Designing a nanobody against ribosomal protein uS9

The target is small ribosomal subunit protein uS9 from Elusimicrobiota: MGKNEAVRATGRRKNAIAQVRVLPKGEGKITVNAKPVEIYFNGLPHQVRDVRSPLEVIESAKGNDYVVKVIGGGISGQAGAARHAIARALVKVDEKNKKALKAAGFLTRDPRMVERKKSGQPKARKRFQYSKR

The starting nanobody, numbered sequentially along its chain, is: QVQLQESGGGLVQAGGSLRLSCAASGSIILGIYAGWYRQAPGKQRELLASILDGGNPDYADSVKDRFTISRDNAKNTVYLQINSLKPEDTAVYYCNSQSFPSYDEILNYWGQGTQVTVSS

Predicted complex (target, then binder):
């Protein structure tokens, strides 16, 4: 796995912020704020699944453990931030991971449905801005 | 010794408004994340609103359109305007500030809380 220091990355979702450190030679274990991910999210399967989902896209990622620190936001935002952090870390581990993680939408901190504004009017295709936030 | 200090709570009639303030003092600077939470007796603490140091307010669905969060970084203060208050808003309101000074460290500060009591 990494030959030097542990790989680190930051992820974000809404006002939640996560930082991850990748530990090589692991078994796919994830801790969040020093608790197993299943314990941190109080057994809520959707949030746990979100955090683990990059490992389902990149099979080699199951050979590492992940130490995540999160601040801010609510539970759903923190799970998204953690997923984003892990995905960005996996790109740093191996650039070849980027294509699959991007296709799954895990490299976008606020992955919205792309353009649903077609219903209004695709008139000239401008930058309608949903800034918003 | 005082790190975060909330103010602005009190007793108010239903339909009224309050403005809560949370000032960081001493060696504490308001972190990247600032949030307002509340906790009624016997209930879990819930997140109401949050804002990052560059803006980006976010609200719980239960209070959106009635509550407004803002921050003034020069004054090291975060505010919560709470309007159209209802008896069910009665709780202790807490300010929170969090940051990452490094990859392996979290700073996480809470105020002592300010009581908001809404009478019918």
């Amino acid at each position: 796995m990494g030959k030097n220091e542990a790989v680190r990355a930051t992820g974000r979702r809404k006002n939640a912020i996560a930082q991850v450190r990748v530990l090589p030679k692991g078994e796919g274990k994830i801790t969040v704020n020093a608790k197993p991910v299943e314990i941190y999210f109080n057994g809520l399967p959707h949030q746990v699944r979100d955090v683990r989902s990059p490992l389902e896209v990149i099979e080699s990622a199951k050979g590492n453990d992940y130490v995540v620190k999160v601040i801010g936001g609510g539970i759903s935002g923190q799970a998204g931030a953690a997923r984003h952090a892990i995905a960005r870390a996996l790109v740093k581990v191996d650039e070849k991971n980027k294509k699959a993680l991007k296709a799954a939408g895990f490299l976008t901190r606020d992955p919205r449905m792309v353009e649903r504004k077609k219903s209004g009017q695709p008139k000239a295709r401008k930058r309608f801005q949903y800034s918003k936030r | 010794q005082v790190q975060l200090q909330e103010s602005g709570g009190g007793l108010v009639q239903a339909g009224g408004s309050l403005r809560l303030s949370c000032a960081a003092s001493g060696s504490i600077i308001l972190g990247i994340y600032a949030g307002w939470y509340r906790q009624a007796p016997g209930k879990q603490r819930e997140l109401l609103a949050s804002i990052l140091d560059g803006g980006n307010p976010d609200y719980a669905d239960s209070v959106k359109d009635r509550f407004t969060i803002s921050r003034d970084n020069a004054k090291n203060t975060v505010y919560l305007q709470i309007n159209s208050l209802k008896p069910e808003d009665t709780a202790v309101y807490y300010c929170n500030s969090q940051s990452f000074p490094s990859y392996d460290e979290i700073l996480n500060y809470w105020g002592q809380g300010t009581q908001v009591t809404v009478s019918s």

All structures and outcomes here come from computation, and none has been measured in the laboratory.

What happens if we change the binder's tyrosine 33 to isoleucine, serine 50 to valine, phenylalanine 100 to tyrosine and serine 102 to threonine? On the target, Tyr33 rests against Asn15 and Gly72, Ser50 hydrogen-bonds to Asn15, Phe100 covers Ile17, Gln19, Lys69, Val70 and Ile71, and Ser102 grazes Gln19. The calculation strongly disfavors this variant and finds no reliable pose. Valine lacks serine's hydroxyl, which may matter, but no single swap can be blamed. The starting design remains the incumbent, our best so far.

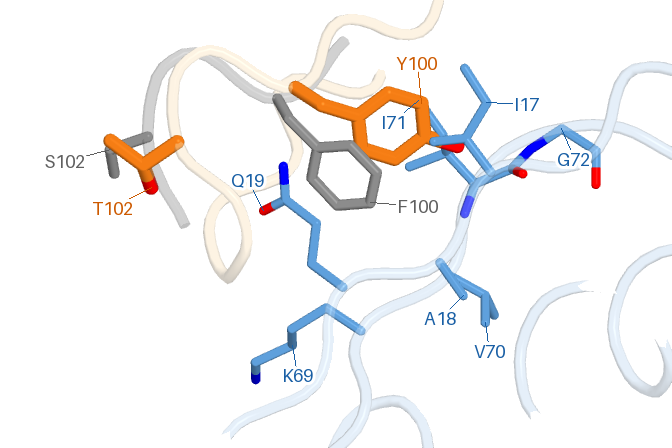
Phenylalanine 100 to tyrosine and serine 102 to threonine on the earlier pose, with old side chains gray, new ones orange, and target residues including Gln19 and Ile71 blue. These views use one predicted model apiece and draw its polar contacts as dashes; some don't hold up in repeat predictions, and the text doesn't count them.

What about serine 50 to alanine, isoleucine 51 to serine, leucine 52 to tryptophan and serine 102 to threonine? The first three, in CDR2, all meet target Asn15, Ile51 only faintly. Predicted affinity is far lower, and the model cannot place the binder with confidence. Losing a hydroxyl while adding a bulky ring may spoil the fit around that asparagine.

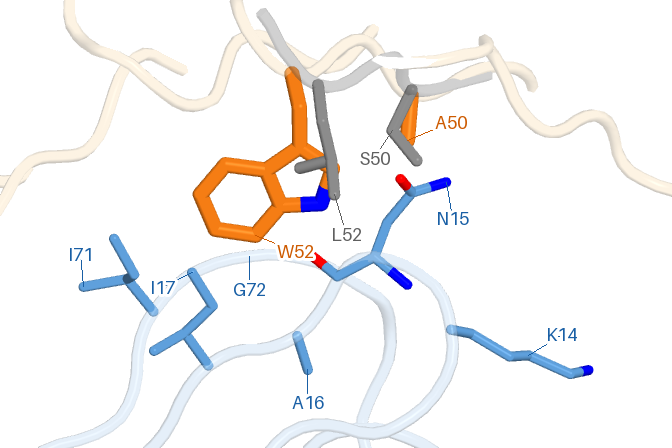
Leucine 52 to tryptophan and serine 50 to alanine, near target Lys14 and Asn15.

How does CDR3 respond to glutamine 98 to tyrosine and tyrosine 103 to glutamine? Gln98 lies against target Ile71, and Tyr103 against target Arg8 and Gln19. The variant underperforms badly in silico. With no dependable pose, crowding at 98 and the missing ring at 103 are only guesses at the cause.

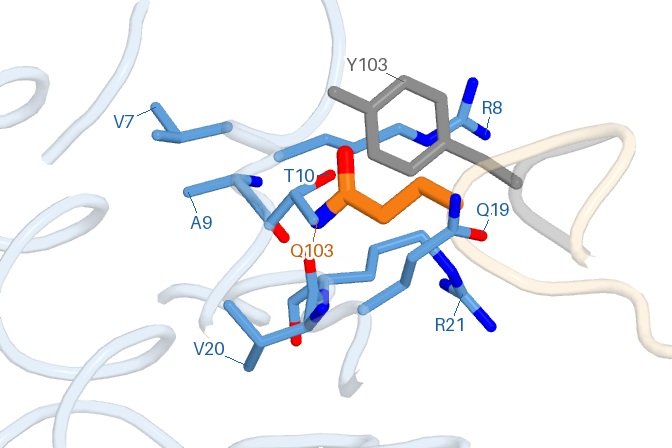
Tyrosine 103 to glutamine, laid onto the earlier pose beside target Arg8 and Gln19.

What follows from isoleucine 32 to glutamine, tyrosine 59 to phenylalanine, tyrosine 103 to tryptophan and aspartate 104 to tryptophan? Ile32 brushes target Ile17, Tyr59 has no lasting contact, Tyr103 meets target Arg8 and Gln19, and Asp104 forms salt bridges with target Arg8 and Arg21. The calculation favors this variant, and all four swaps enter the new incumbent.

Trp103 spreads over target Arg8, Ala9, Thr10 and Gln19. Trp104 lies on target Arg8, Val20 and Arg21, with a backbone hydrogen bond to Gln19. The binder's Gln32 makes only glancing contact and Phe59 nothing steady, so the tryptophans are the likeliest contributors. Broad rings can cover a strand surface and the long stems of arginines, perhaps repaying the lost salt bridges.

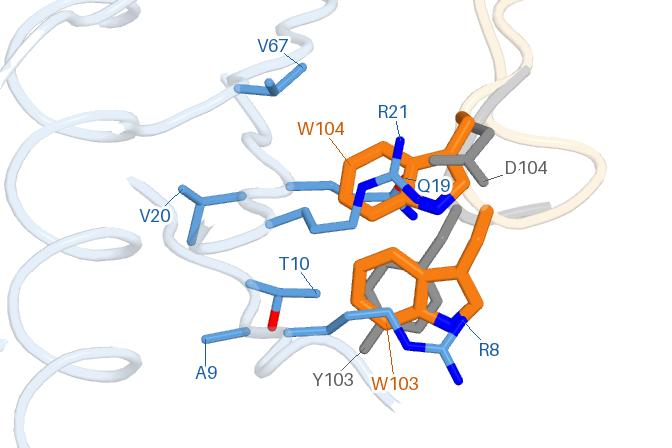
Tyrosine 103 to tryptophan and aspartate 104 to tryptophan, with target Arg8, Gln19 and Arg21.

Where do tyrosine 33 to asparagine, aspartate 58 to glycine, phenylalanine 100 to tyrosine and isoleucine 106 to phenylalanine take us? Tyr33 sits against target Asn15 and Gly72, Asp58 skims target Lys14 and Asn15, and Phe100 and Ile106 share target Lys69 and Ile71. By the model, the variant is much less likely to bind, and no convincing pose emerges. Disturbing loop and strand contacts together may be the cause.

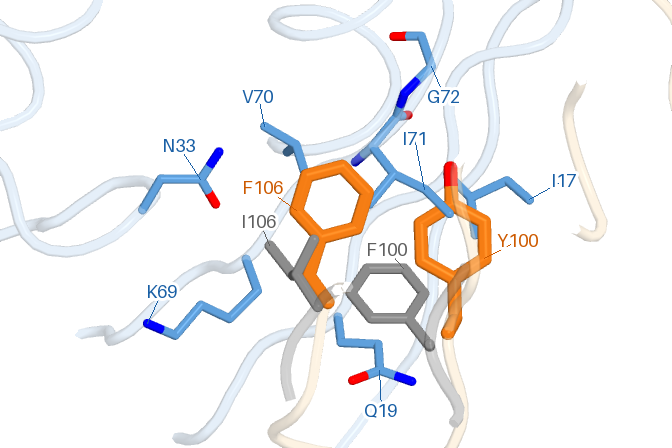
Phenylalanine 100 to tyrosine and isoleucine 106 to phenylalanine, overlaid on the earlier pose near target Lys69 and Ile71.

What would you expect from tyrosine 33 to phenylalanine, serine 50 to leucine, leucine 52 to glycine and isoleucine 106 to valine? The first three surround target Asn15, while Ile106 touches target Lys69 and Ile71. Predicted affinity drops steeply, leaving the pose uncertain. Two hydroxyls and the side chain at 52 disappear, which plausibly strips the asparagine of both polar and packing partners.

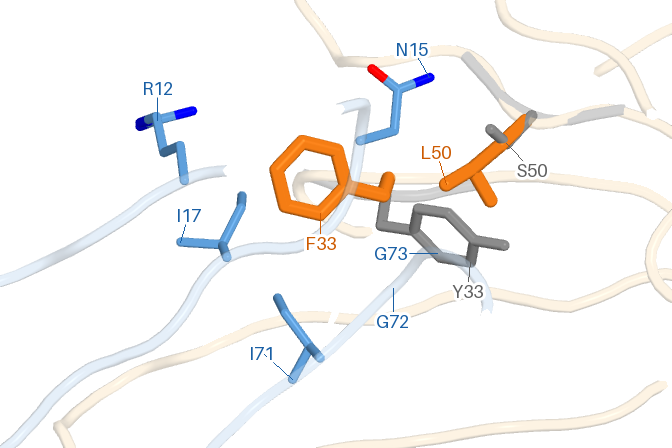
Tyrosine 33 to phenylalanine and serine 50 to leucine, set on the earlier pose by target Asn15 and Gly72.

And leucine 52 to lysine with phenylalanine 100 to leucine? Leu52 leans on target Asn15, and Phe100 spans the strands carrying target Ile17 and Ile71. The variant is heavily disfavored by the calculation. Lys52 still reaches its partner, but Leu100 loses target Val70, and the binder's Trp103, Trp104 and Ile106 each give up some packing. New backbone hydrogen bonds to target Lys69 apparently do not compensate. The flat ring at 100 may help seat the rest of CDR3.

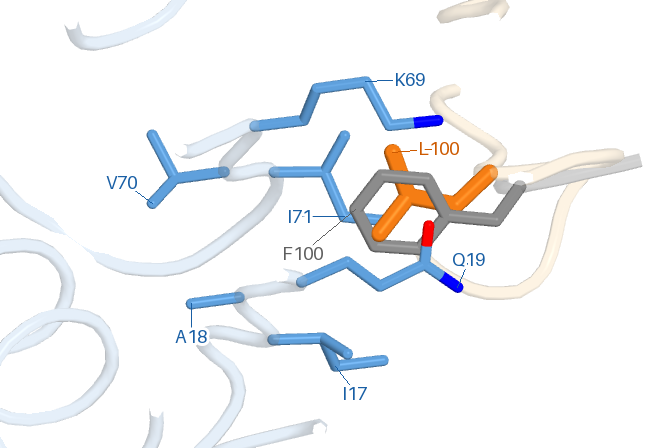
Phenylalanine 100 to leucine, among target Ile17, Val70 and Ile71.

What comes of glycine 55 to arginine and tryptophan 103 to isoleucine? Gly55 has no regular partner, whereas Trp103 covers target Arg8, Ala9, Thr10 and Gln19. Predicted affinity is lower. Ile103 keeps only target Arg8, and neighboring Trp104 loses target Val20. Since Arg55 finds no steady contact, the likelier explanation is that a compact, branched side chain cannot cover what the ring does.

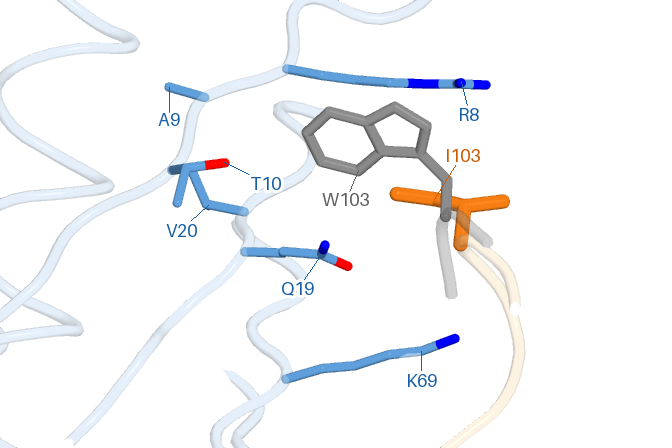
Tryptophan 103 to isoleucine, facing target Arg8, Ala9, Thr10 and Gln19.

How do serine 50 to glutamine and aspartate 58 to tryptophan fare? Ser50 hydrogen-bonds to target Asn15, and Asp58 just reaches target Lys14 and Asn15. The pair greatly underperforms in silico and yields no trustworthy pose. Glutamine can form hydrogen bonds too, but both replacements are larger, and room beside this loop may be limited.

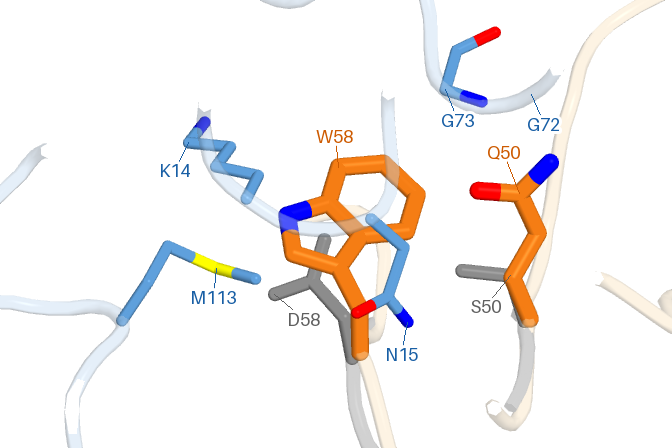
Serine 50 to glutamine and aspartate 58 to tryptophan, placed on the earlier pose near target Lys14 and Asn15.

What if we combine tyrosine 33 to tryptophan, asparagine 56 to lysine, tryptophan 104 to aspartate and asparagine 108 to aspartate? Tyr33 touches target Asn15 and Gly72, Asn56 hydrogen-bonds to that same asparagine, Trp104 covers target Arg8, Val20 and Arg21, and Asn108 has no stable contact. The model rates the variant less likely to bind.

Trp33 keeps the tyrosine's partners, and Asp104 trades packing for a salt bridge to target Arg21. Hydrogen bonding to target Asn15 thins at binder positions 50 and 56, although Asp58 now presses against it. Either the lost ring or the lost bonds could explain the decline.

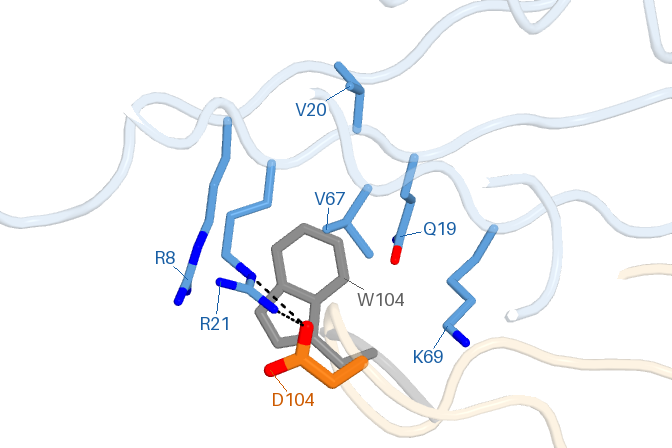
Tryptophan 104 to aspartate, with target Arg8, Val20 and Arg21.

What do tyrosine 33 to glutamine and serine 99 to isoleucine do? Tyr33 bridges the target loops at Asn15 and Gly72, while Ser99 hardly meets target Ile71. Predicted affinity falls sharply, with no secure placement of the binder. A flexible glutamine may be a poor substitute for the ring, though added bulk at 99 could also interfere.

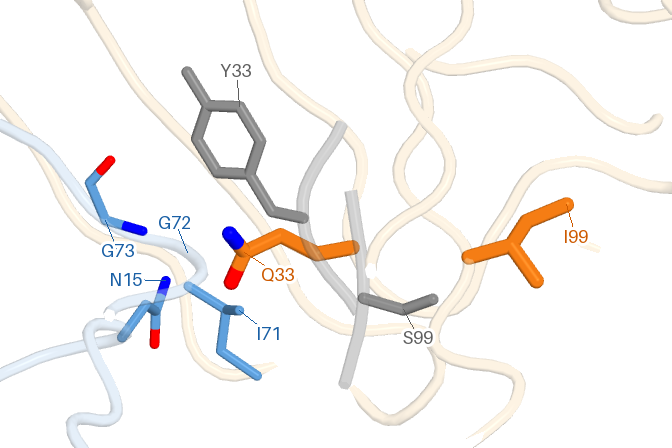
Tyrosine 33 to glutamine and serine 99 to isoleucine, near target Asn15, Ile71 and Gly72.

How would you judge asparagine 56 to leucine, proline 57 to glycine, phenylalanine 100 to glycine and isoleucine 106 to leucine? Asn56 bonds to target Asn15, Pro57 grazes it, and Phe100 and Ile106 both lie on target Lys69 and Ile71. The calculation disfavors this variant by a wide margin and leaves its pose unresolved. Glycine removes the entire side chain at 100, and the two glycines probably loosen their loops.

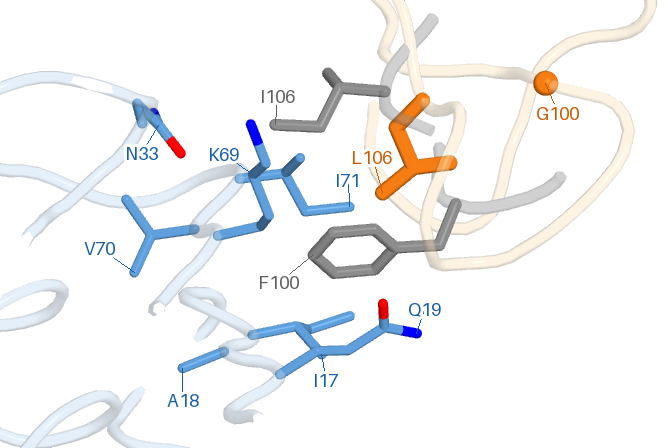
Phenylalanine 100 to glycine and isoleucine 106 to leucine, superimposed on the earlier pose by target Lys69 and Ile71.

What of serine 50 to alanine, isoleucine 51 to proline, phenylalanine 100 to leucine and serine 102 to alanine? Ser50 bonds to target Asn15 and Phe100 straddles the strands, while Ile51 and Ser102 brush target Asn15 and Gln19 respectively. Binding is far less likely, by the model. The binder moves, bringing Ala50 to target Gly72 and Gly73, and Leu100 retains only target Ile17 and Ile71. The move suggests that the serine and the ring help hold the binder in register, though proline could also distort CDR2.

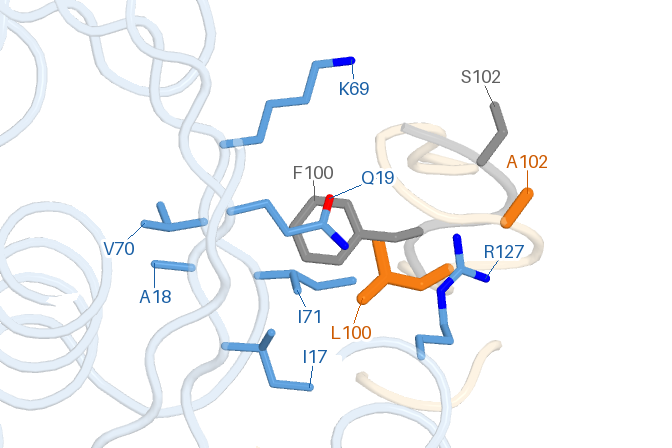
Phenylalanine 100 to leucine and serine 102 to alanine, with target Ile17, Gln19 and Ile71.

Where do proline 57 to histidine and isoleucine 106 to methionine leave us? Pro57 lightly touches target Asn15, and Ile106 rests on target Lys69 and Ile71. This variant outperforms the incumbent in silico and replaces it, so both swaps carry forward.

His57 remains peripheral, while Met106 lies against target Asn33 and Ile71. Trp104 gains target Val67 and Val68 and a backbone hydrogen bond to Lys69, while releasing Arg8, and Trp103 lets go of target Thr10. Unbranched, flexible methionine may let CDR3 settle across the strands, although neither swap is tested alone.

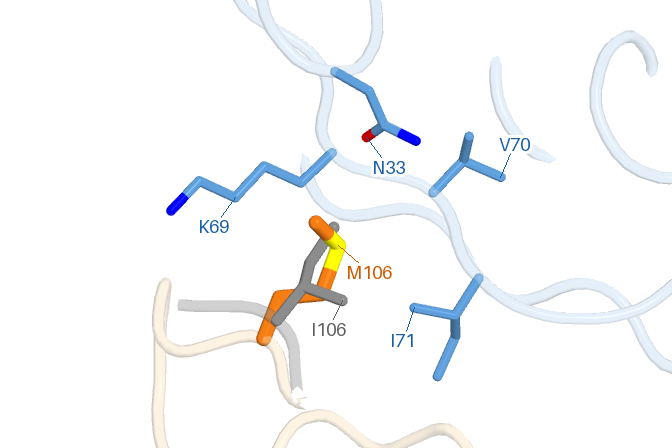
Isoleucine 106 to methionine, beside target Asn33, Lys69 and Ile71.

What happens with leucine 52 to arginine and phenylalanine 100 to tyrosine? Leu52 flanks target Asn15, and Phe100 still occupies the patch around target Ile17, Val70 and Ile71. Predicted affinity is much lower, and no clear pose is found. Every variant with Tyr100 has behaved this way, suggesting that a hydroxyl is costly on this largely nonpolar patch, but other swaps always accompany it, here a new charge at 52.

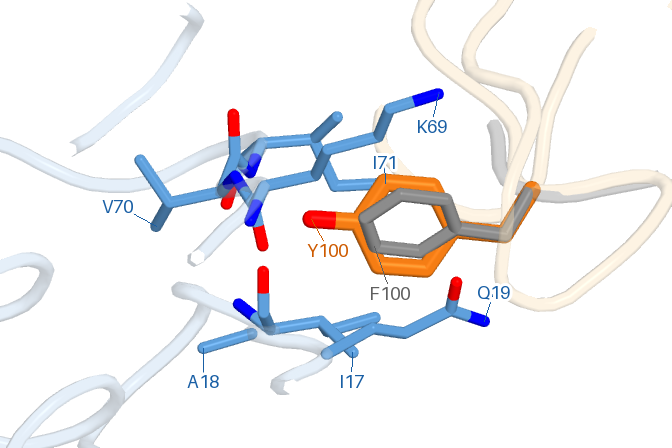
Phenylalanine 100 to tyrosine, laid onto the earlier pose among target Ile17, Val70 and Ile71.

How about aspartate 58 to tyrosine, tryptophan 103 to aspartate, tryptophan 104 to aspartate and methionine 106 to histidine? Asp58 skims target Lys14 and Asn15, the tryptophans cover a surface including target Arg8, Arg21 and Lys69, and Met106 meets target Asn33 and Ile71. The variant is strongly disfavored by the calculation.

In an altered pose, Tyr58 makes fuller contact with the loop and Asp103 forms a salt bridge to target Arg8. Yet Asp104 scarcely reaches the target, His106 keeps only target Ile71, and Phe100 loses target Ile17. Despite its positive charges, this surface seems to reward coverage more than charge pairing.

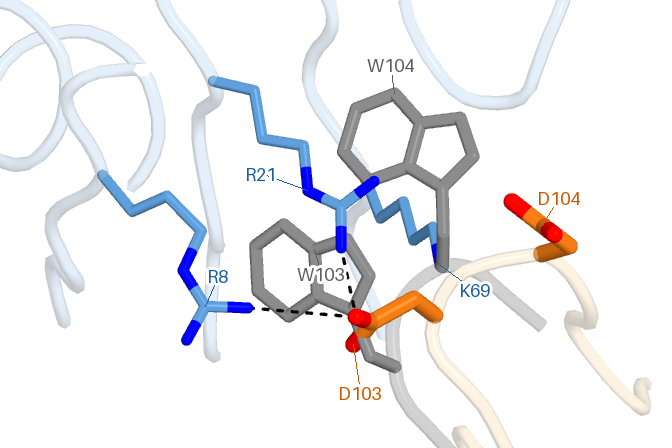
Tryptophans 103 and 104 to aspartate near target Arg8, Arg21 and Lys69, with the old binder laid onto the new pose.

What results from tyrosine 33 to phenylalanine, isoleucine 51 to arginine, aspartate 58 to threonine and phenylalanine 100 to isoleucine? The first three border target Asn15, only Tyr33 closely, and Phe100 lies across the strands. The variant underperforms severely in silico. Phe33 loses target Asn15, though Thr58 now rests on it. Ile100 loses target Ile17 and Val70, and Trp104 comes away from target Gln19 and Val20. As with leucine, hydrophobicity alone appears insufficient at 100.

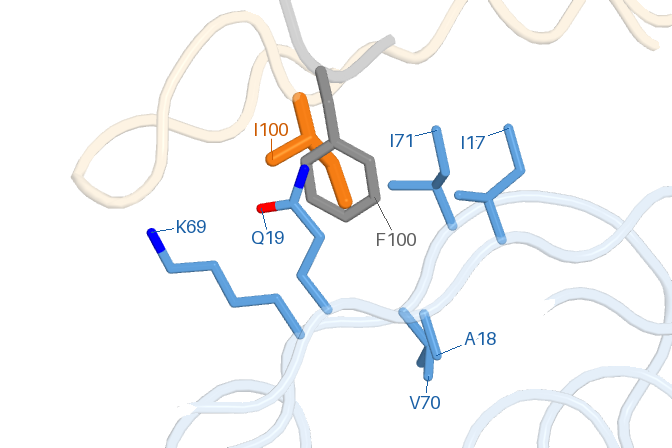
Phenylalanine 100 to isoleucine, with target Ile17, Gln19 and Val70.

What would you predict for glutamine 32 to asparagine, tyrosine 33 to glutamate, serine 50 to asparagine and serine 102 to threonine? Gln32 now lies against target Ile17, Tyr33 and Ser50 hold target Asn15, and Ser102 grazes target Gln19. The model finds binding much less likely and offers no firm pose. Exchanging a ring for a charge at 33 and enlarging 50 plausibly disrupts the fit against the target loops.

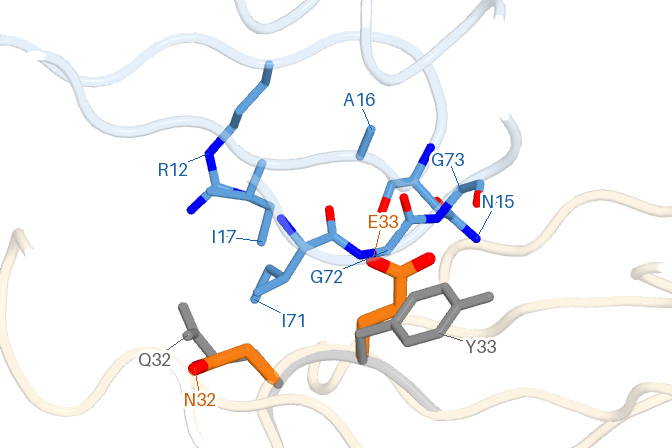
Tyrosine 33 to glutamate and glutamine 32 to asparagine, overlaid on the earlier pose near target Asn15, Ile17 and Gly72.

The best design overall carries Gln32, His57, Phe59, Trp103, Trp104 and Met106, and its predicted affinity is higher than the starting design's. Its sequence is: QVQLQESGGGLVQAGGSLRLSCAASGSIILGQYAGWYRQAPGKQRELLASILDGGNHDFADSVKDRFTISRDNAKNTVYLQINSLKPEDTAVYYCNSQSFPSWWEMLNYWGQGTQVTVSS

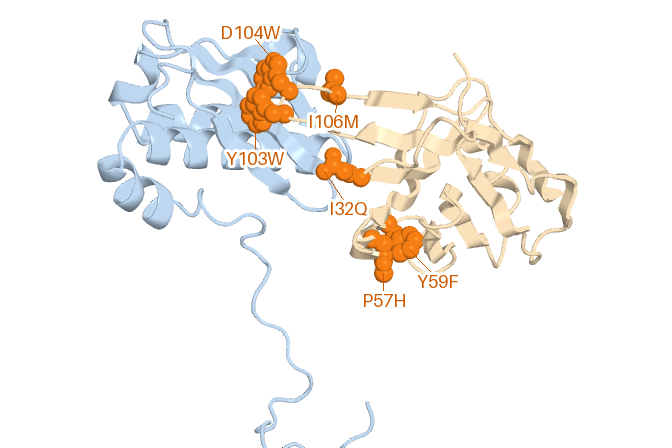
The final complex, with the target pale blue, the binder pale orange and side chains that differ from the start as orange spheres.

So what does this target want from a binder? The predictions favor broad rings across its strands: Phe100 over target Ile17, Val70 and Ile71, Trp103 over target Arg8, Ala9 and Gln19, and Trp104 spanning target Gln19 to Arg21 and Val67 to Lys69. Beside them, the binder's flexible Met106 and polar Gln98 share target Ile71. At the target's loops, they favor keeping the binder's aromatic Tyr33, small hydrogen-bonding Ser50, nonpolar Leu52 and polar Asn56 around target Asn15, with framework Leu47 against target Gly73.

The predictions argue against replacing Phe100, even with tyrosine, trading the tryptophans for smaller or acidic residues, or disturbing the group around target Asn15. Because the swaps always come in combination, these preferences are inferred from patterns across variants, and the contacts give little reason to treat the binder's His57 or Phe59 as essential.